Interviewer: A loop glutamine of Structural protein P5, our target, sits among the heavy-chain loops of an antibody Fv.

The target sequence: MSIEKLPRGLRNNNPGNIRNNDNVNWLGEVDATNKKDFTFEEFKDRASGYRALLKLLRNYHKLHGCRTIADYIRRWAPEHENNTSGYIIRVSREMQVPTTFVPDPDEKSIMCAMAAAISLVENGVPAIMSEVEAGWDAL

The starting Fv: VH: EVTLKESGPALVKPTQTLTLTCTFSGFPLTEVGTAVGWIRQPPGKALEWLANIHSFGLKVYNPSLKNRLTISKDTSKNQVVLTMTNMDPVDTATYYCARIELLHFEVWGQGTMVTVSS VL: DIQMTQSPSSLSASVGDRVTITCLASEDIELYLAWYQQKPGKAPKLLIYAADILQSGVPSRFSGSGSGTDYTLTISSLQPEDFATYYCQQSYAYPWTFGGGTKVEIK

In silico complex, binder last:
Amino acid sequence: MSIEKLPRGLRNNNPGNIRNNDNVNWLGEVDATNKKDFTFEEFKDRASGYRALLKLLRNYHKLHGCRTIADYIRRWAPEHENNTSGYIIRVSREMQVPTTFVPDPDEKSIMCAMAAAISLVENGVPAIMSEVEAGWDAL
Amino acid sequence: EVTLKESGPALVKPTQTLTLTCTFSGFPLTEVGTAVGWIRQPPGKALEWLANIHSFGLKVYNPSLKNRLTISKDTSKNQVVLTMTNMDPVDTATYYCARIELLHFEVWGQGTMVTVSS
Amino acid sequence: DIQMTQSPSSLSASVGDRVTITCLASEDIELYLAWYQQKPGKAPKLLIYAADILQSGVPSRFSGSGSGTDYTLTISSLQPEDFATYYCQQSYAYPWTFGGGTKVEIK
């Protein structure tokens, strides 16, 4: 698939569709002079985009007390902006774990699987796990 | 077509370690969203969940048996292996492996009967 | 752990009867419930998942219902091949747990 036909998140190397935030400087973010998307972040490579996604999930646990899959997704995709119940169910089914499952936030394989599930929901295209894992390794 | 088949010893002595292999076909255990579980059933008794293993490496064990169970996979051989230490006559059961889909056991192997006796 | 209490433990019925089997969870399992059929000497077979979704290839005389803690499997007109043991199973939380089973026998 050519880059022009990829979903916006994947064209931006931003599989989490993370919005621009002037108060946050992401590792691997494209220079302001080269940015083409003023709503969503753009990253130099896919690993940097997955790193940002994984960093947010880690912060959800560490700073906001998220424990279950459902907790993470409620914060990721709040009800006032999303079909949160549907999103929770999709992530749970993609991972084949209950919505009540409590991932170990320090376990690479589990957190990468959750990031891959979120990436699929956001972009409609399966994640390439080596890219997700490269994001983890850059944390 | 999805199939699974259990293999291992039919007879194990008390205190020995049981090793069961689930050989499957029709799906890869390399993609996110694929998982295999093990279930046992003592003769004339109800089903008991033992363990799950996911393509991404998550292993989940029944806590009543956690210290006795180890689950692993060899994705190149389409196999999942369950080991259970310190076998006892109460562990006599038919052991099943099954593909997990949408959080249920969609397709089951035929099962393998394991008898634990002196 | 979530306990699954099935009732009755056994029942006798005739061909053509309507059969109802209940499964009570010790806490709300939010429709994460499956029903299995098992004939003697055979592996269990999935009938229903997500409480009320019929598995492909399962006859329409089987149906599931319920919510919260209370779930029901119904066989609308019992057939000779339906004499079996039935199990419910929750997948809401680990450990995954099964009901004790309901044996349906010929009257």
């Amino acid at each position: 698939m050519s880059i022009e036909k990829l979903p916006r998140g994947l064209r931006n190397n931003n599989p989490g569709n993370i919005r621009n935030n002037d108060n946050v400087n992401w590792l691997g973010e494209v220079d302001a002079t080269n940015k083409k998307d003023f709503t969503f972040e753009e990253f130099k490579d896919r690993a940097s985009g997955y790193r940002a996604l994984l960093k947010l999930l880690r912060n959800y646990h560490k700073l906001h007390g998220c424990r279950t899959i459902a907790d993470y997704i409620r914060r990721w995709a709040p009800e006032h902006e999303n079909n949160t119940s549907g999103y929770i169910i999709r992530v749970s089914r993609e991972m084949q774990v209950p919505t009540t499952f409590v991932p170990d936030p320090d376990e690479k394989s589990i957190m990468c699987a959750m990031a891959a599930a979120i990436s699929l929901v956001e972009n409609g295209v399966p994640a390439i796990m080596s890219e997700v894992e490269a994001g983890w390794d850059a944390l | 077509e999805v199939t699974l088949k259990e293999s291992g010893p039919a007879l194990v002595k008390p205190t020995q370690t049981l090793t069961l292999t689930c050989t499957f076909s029709g799906f890869p255990l390399t993609e996110v969203g694929t998982a295999v579980g093990w279930i046992r059933q003592p003769p004339g008794k109800a089903l008991e969940w033992l363990a799950n293993i996911h393509s991404f490496g998550l292993k989940v064990y029944n806590p009543s048996l956690k210290n006795r169970l180890t689950i692993s996979k060899d994705t190149s051989k389409n196999q999942v292996v369950l080991t259970m230490t310190n076998m006892d006559p109460v562990d006599t059961a038919t052991y099943y492996c099954a593909r997990i889909e949408l959080l249920h056991f969609e397709v089951w192997g035929q099962g393998t009967m394991v008898t634990v006796s002196s | 752990d979530i306990q699954m209490t099935q009732s009755p433990s056994s029942l006798s019925a005739s061909v053509g009867d309507r059969v109802t089997i209940t499964c009570l969870a010790s806490e709300d399992i939010e429709l994460y419930l499956a029903w299995y059929q098992q004939k003697p000497g055979k592996a269990p077979k999935l009938l229903i998942y997500a409480a009320d979704i019929l598995q492909s290839g399962v006859p329409s005389r089987f149906s599931g219902s319920g919510s919260g803690t209370d779930y029901t499997l119904t066989i609308s007109s019992l057939q000779p091949e339906d004499f079996a043991t039935y199990y419910c199973q929750q997948s809401y939380a680990y450990p995954w747990t099964f009901g004790g089973g309901t044996k349906v026998e010929i009257k």

How do they meet?

Designer: The structures are computed, and each mutation's effect is inferred from a prediction rather than measured. Numbering is sequential along each chain; antibody residues are marked heavy or light, and the rest are the target's. That glutamine, Gln96, hydrogen-bonds with heavy His54 and the backbones of heavy Gly33, Leu102 and Leu103. Heavy Phe56 and Leu58 cover a nearby hydrophobic patch, while light Tyr92 and Tyr94 lie farther along the target loop.

Interviewer: Is heavy A35Y predicted to bind more tightly or more loosely than the start?

Designer: Far more loosely, by prediction. Heavy Ala35, in CDR-H1, just grazes Gln96. The mutant has no reliable placement, perhaps because the ring lacks room.

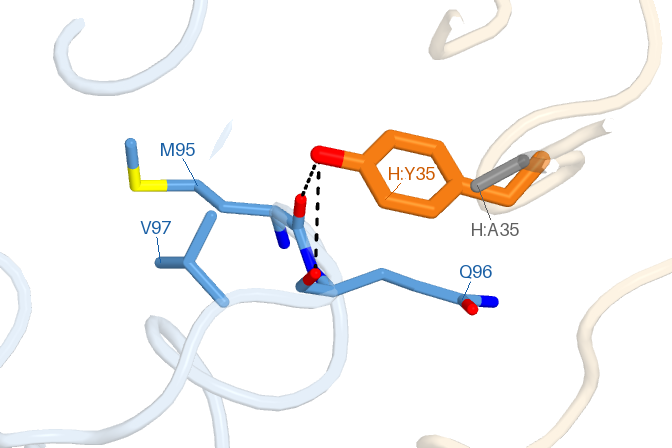
Heavy A35Y near target Gln96, with the old side chain gray, the new one orange and target residues blue. The close-ups each come from a single predicted structure, whose polar contacts are dashed; only those that persist from model to model count as bonds in the text.

Interviewer: Does heavy V32L make a weaker predicted binder?

Designer: No, it is expected to be stronger, and becomes the current lead. In CDR-H1, valine rests against Met129; leucine instead meets the helical residues Glu94, Ala113, Ala116 and Ala117. Its extra length probably helps cover the shallow surface those alanines offer.

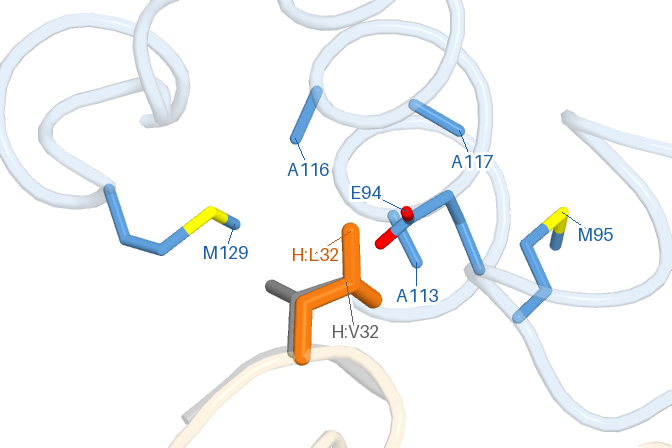
Heavy V32L with target Glu94, Ala113, Ala116, Ala117 and Met129.

Interviewer: By your estimate, does heavy H54F strengthen, weaken or preserve binding?

Designer: Greatly weakens it, by this estimate. Heavy His54, in CDR-H2, hydrogen-bonds to the Gln96 backbone and lies against Gln96 and Val97. A phenyl ring cannot form that bond, which may be why the complex becomes uncertain.

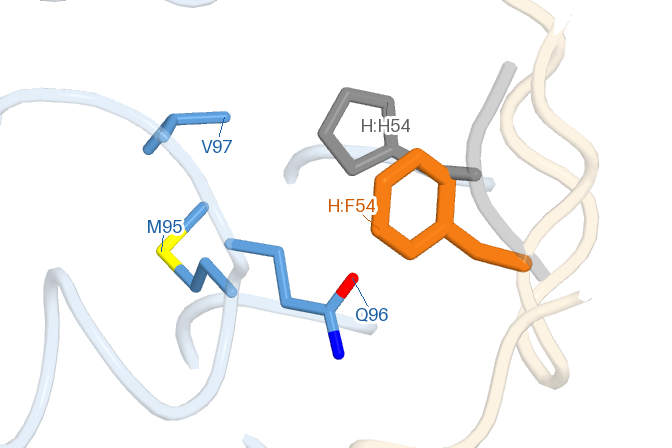
Heavy H54F with target Met95, Gln96 and Val97.

Interviewer: Does heavy L32W improve predicted affinity?

Designer: No, computed affinity is about steady, so leucine stays. Tryptophan touches the same helical residues, while heavy Gly33 loses its backbone bond to Glu94. The added bulk seems to bring no net benefit.

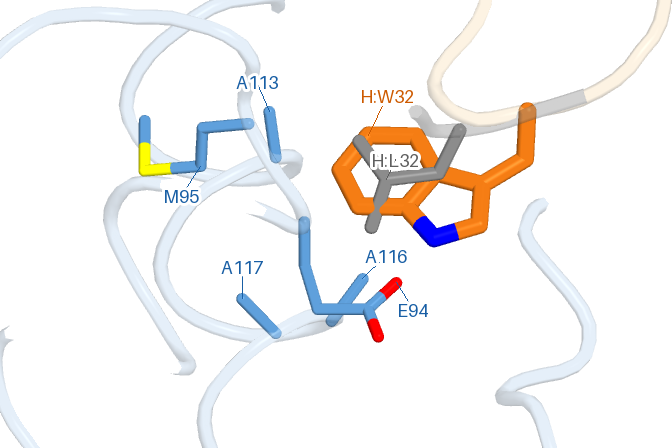
Heavy L32W with target Glu94, Ala113, Ala116 and Ala117.

Interviewer: What is the predicted effect of light Y92W?

Designer: Negative. Either residue at this CDR-L3 position leans on Thr100 and bonds to it through the backbone, so the contacts don't explain the decline.

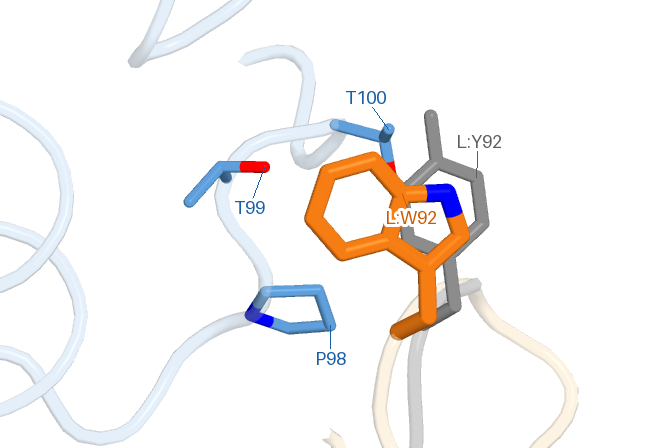
Light Y92W with target Pro98, Thr99 and Thr100.

Interviewer: Is heavy H54I modelled as tighter or looser than the current lead?

Designer: Much looser in the model, with no dependable binding arrangement. Isoleucine is branched and nonpolar, so it probably matches neither histidine's flat shape nor its bond to the Gln96 backbone.

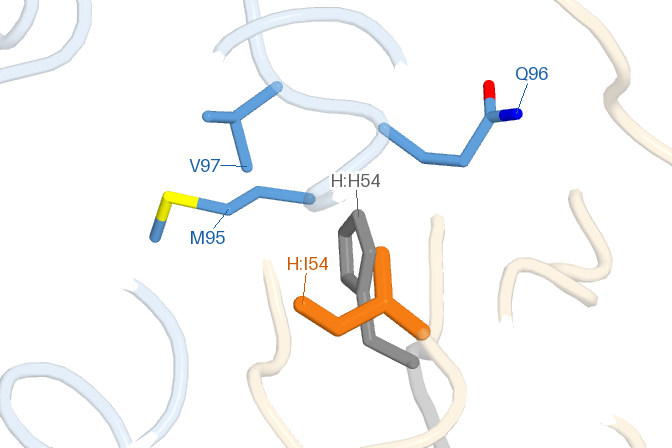
Heavy H54I laid onto the earlier design's pose, with target Met95, Gln96 and Val97.

Interviewer: Is heavy G33N expected to weaken binding?

Designer: Yes, predicted binding is weaker. This CDR-H1 position keeps its backbone bond to Gln96 but loses the one to Glu94, and heavy Leu32 leaves Ala113, Ala116 and Ala117. Glycine may allow a loop shape that seats its neighbour.

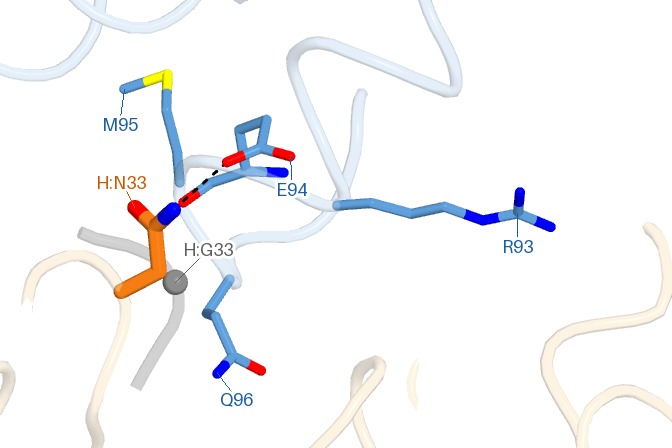
Heavy G33N with target Glu94 and Gln96.

Interviewer: What is your estimate for heavy L103I: strengthens, weakens or preserves?

Designer: Roughly preserves binding, by this estimate, and leucine stays. In CDR-H3, isoleucine retains the backbone bond to Gln96 and the Val97 contact, trading packing against Gln96 for Ser92 and Arg93. A similarly sized aliphatic group appears acceptable.

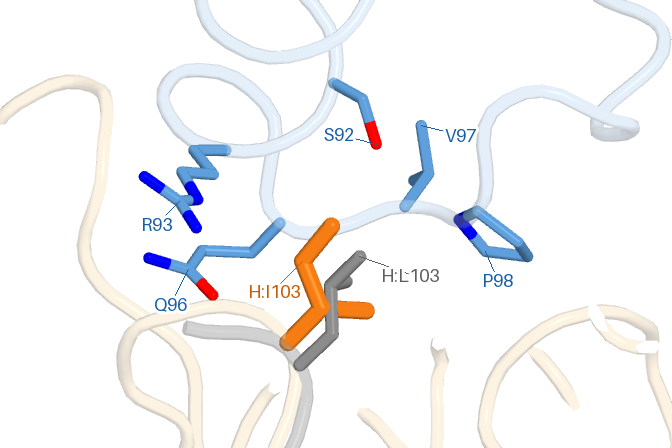
Heavy L103I with target Ser92, Arg93, Gln96 and Val97.

Interviewer: Does computed affinity improve with heavy H54Y?

Designer: No, it is predicted to drop sharply, with no trustworthy pose. Tyrosine can hydrogen-bond, but its hydroxyl probably reaches too far to replace histidine's link to Gln96. Alongside phenylalanine and isoleucine, it suggests that both size and polar geometry matter.

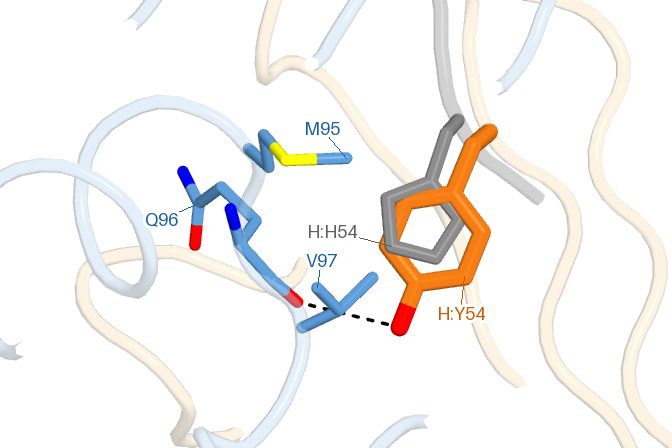
Heavy H54Y with target Met95, Gln96 and Val97.

Interviewer: Briefly, what is the modelled effect of light Y94M?

Designer: Strongly negative. Light Tyr94, in CDR-L3, nestles against Pro98 and Phe101, whereas the mutant cannot be placed with confidence. Those rings likely suit a flat aromatic partner better than a flexible chain.

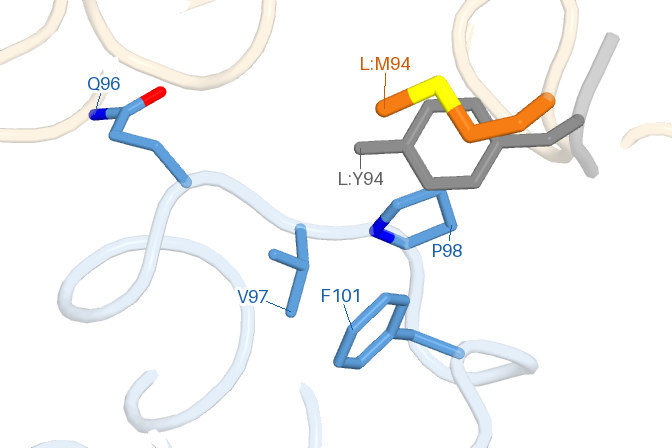
Light Y94M with target Pro98 and Phe101.

Interviewer: Should we expect heavy I100S to bind more tightly or more loosely?

Designer: Far more loosely, the prediction says, and its placement is doubtful. Heavy Ile100, in CDR-H3, only brushes Gln96, so direct contact explains little. Its hydrophobic bulk may support the antibody loop.

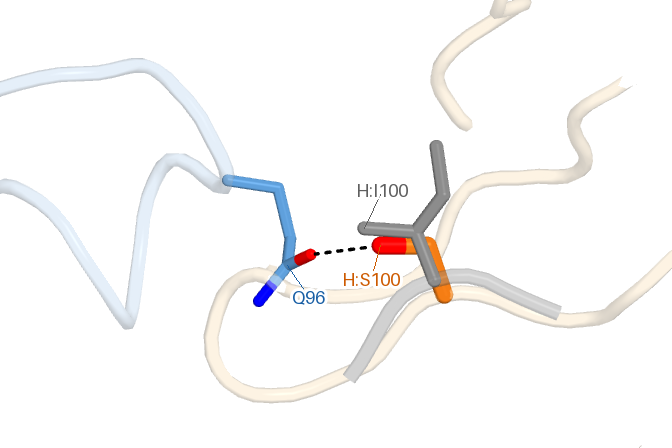
Heavy I100S with target Gln96.

Interviewer: Does heavy L103Y make a weaker binder in the model?

Designer: Yes, it is predicted to be much weaker. Leucine fits against Gln96 and Val97, but tyrosine yields no convincing complex. Since isoleucine is tolerated, the ring may simply be too large.

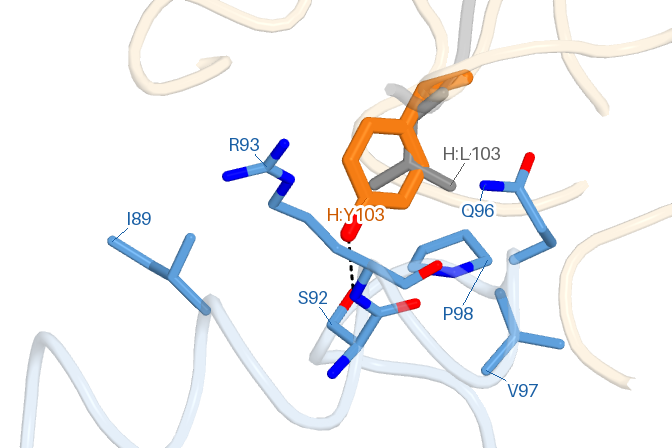
Heavy L103Y with target Arg93, Gln96 and Val97.

Interviewer: Would you estimate that heavy A35S strengthens, weakens or preserves binding?

Designer: Weakens it, by this estimate. Serine gains a hydrogen bond to Gln96, but heavy Leu103 loses its own, and heavy His54 parts from Val97. A new polar partner may disturb an established network, though less severely than tyrosine's bulk.

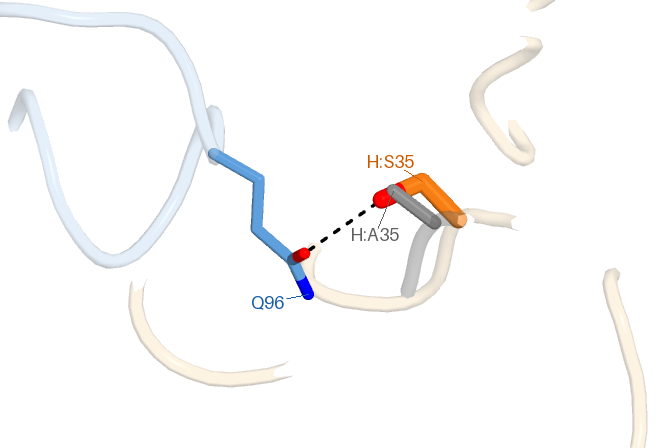
Heavy A35S with target Gln96.

Interviewer: Does heavy L102N raise expected affinity?

Designer: Yes, predicted affinity improves greatly, making this the current lead. In CDR-H3, leucine presses on Arg93 and bonds through its backbone to Gln96; asparagine scarcely meets either. Those contacts don't explain the gain, though a polar group may be more comfortable beside charged Arg93.

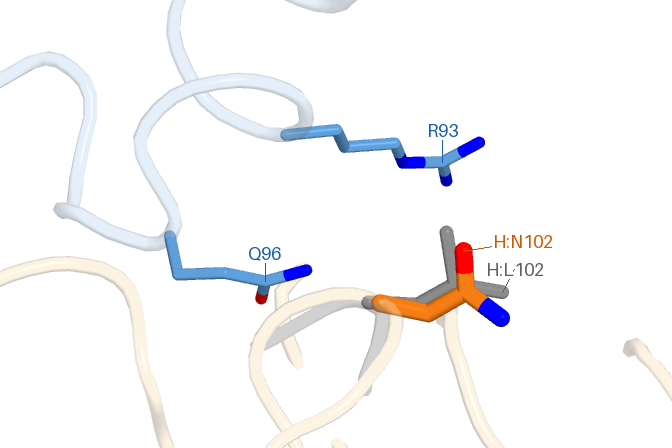
Heavy L102N with target Arg93 and Gln96.

Interviewer: What is the computed effect of light A93I?

Designer: Neutral, so alanine stays. In CDR-L3, it skims Pro98 and Thr100; isoleucine skims only Thr100, and heavy Gly33 loses its bond to Gln96. The position looks peripheral.

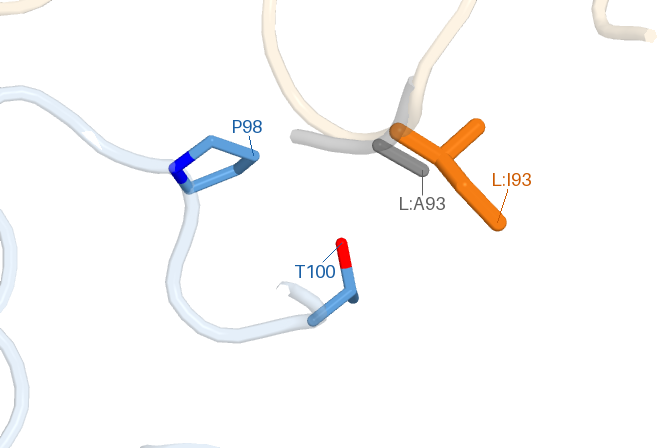
Light A93I with target Pro98 and Thr100.

Interviewer: Is light Y32E predicted to hold the target more tightly or more loosely?

Designer: More tightly, by prediction, and it becomes the current lead. This CDR-L1 position exchanges tyrosine's contact with Thr99 for a salt bridge to Arg93. Heavy Leu103 also gains packing against Arg93, and light Trp96 against Pro98. Charge pairing plausibly helps settle both chains.

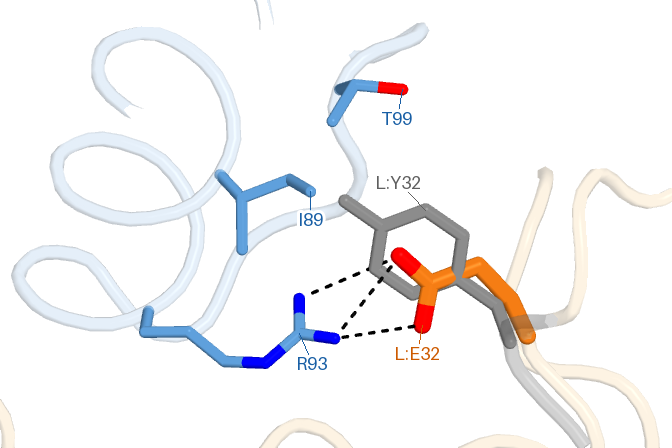
Light Y32E with target Arg93 and Thr99.

Interviewer: Does heavy L58R weaken modelled binding?

Designer: Yes, severely in the prediction, which finds no secure pose. Heavy Leu58, in CDR-H2, sits against Phe101 and Ile110, a nonpolar surface probably ill suited to arginine's charge.

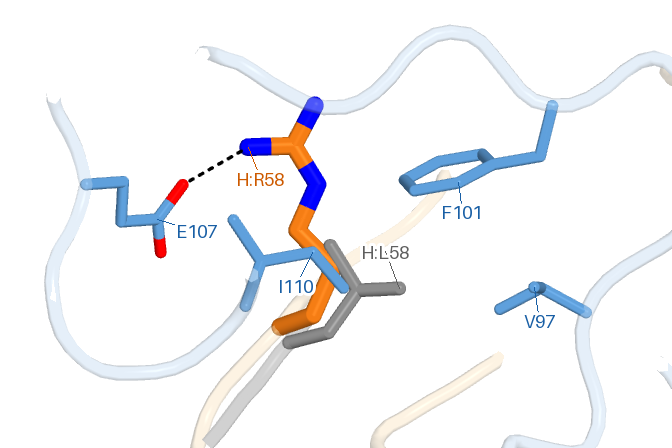
Heavy L58R with target Phe101 and Ile110.

Interviewer: Which design ranks best overall?

Designer: Heavy V32L + heavy L102N + light Y32E, predicted to bind far better than the start. In its confidently modelled interface, heavy Asn102 makes a backbone bond to Gln96, and heavy Ile100 rests against that glutamine.

Its sequence: VH: EVTLKESGPALVKPTQTLTLTCTFSGFPLTELGTAVGWIRQPPGKALEWLANIHSFGLKVYNPSLKNRLTISKDTSKNQVVLTMTNMDPVDTATYYCARIENLHFEVWGQGTMVTVSS VL: DIQMTQSPSSLSASVGDRVTITCLASEDIELELAWYQQKPGKAPKLLIYAADILQSGVPSRFSGSGSGTDYTLTISSLQPEDFATYYCQQSYAYPWTFGGGTKVEIK

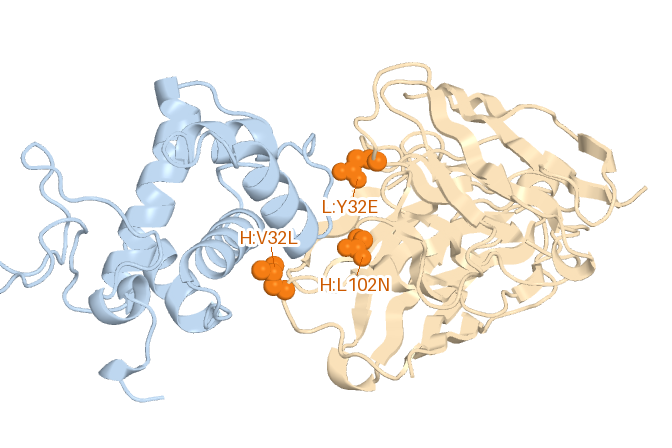
The whole final complex, with the target pale blue, the binder pale orange and side chains that differ from the start as orange spheres.

Interviewer: What does this target want from a binder?

Designer: The predictions favor a close fit around Gln96: histidine at heavy 54, glycine at heavy 33, alanine at heavy 35, isoleucine at heavy 100, and leucine or isoleucine at heavy 103. Beside Arg93, they favor polar asparagine at heavy 102 and acidic glutamate at light 32. Elsewhere they favor packing, with heavy Leu32 over the helical alanines, heavy Leu58 on Phe101 and Ile110, and light Tyr92 and Tyr94 along the target loop. Heavy Phe56 also covers hydrophobic surface, though no mutant tests it.

They argue against replacing heavy His54 or Gly33, crowding Gln96 with large rings, shrinking heavy Ile100, removing the ring of light Tyr94, or putting a positive charge on the hydrophobic patch. Even an added hydrogen bond is disfavored where it comes at the expense of the existing network.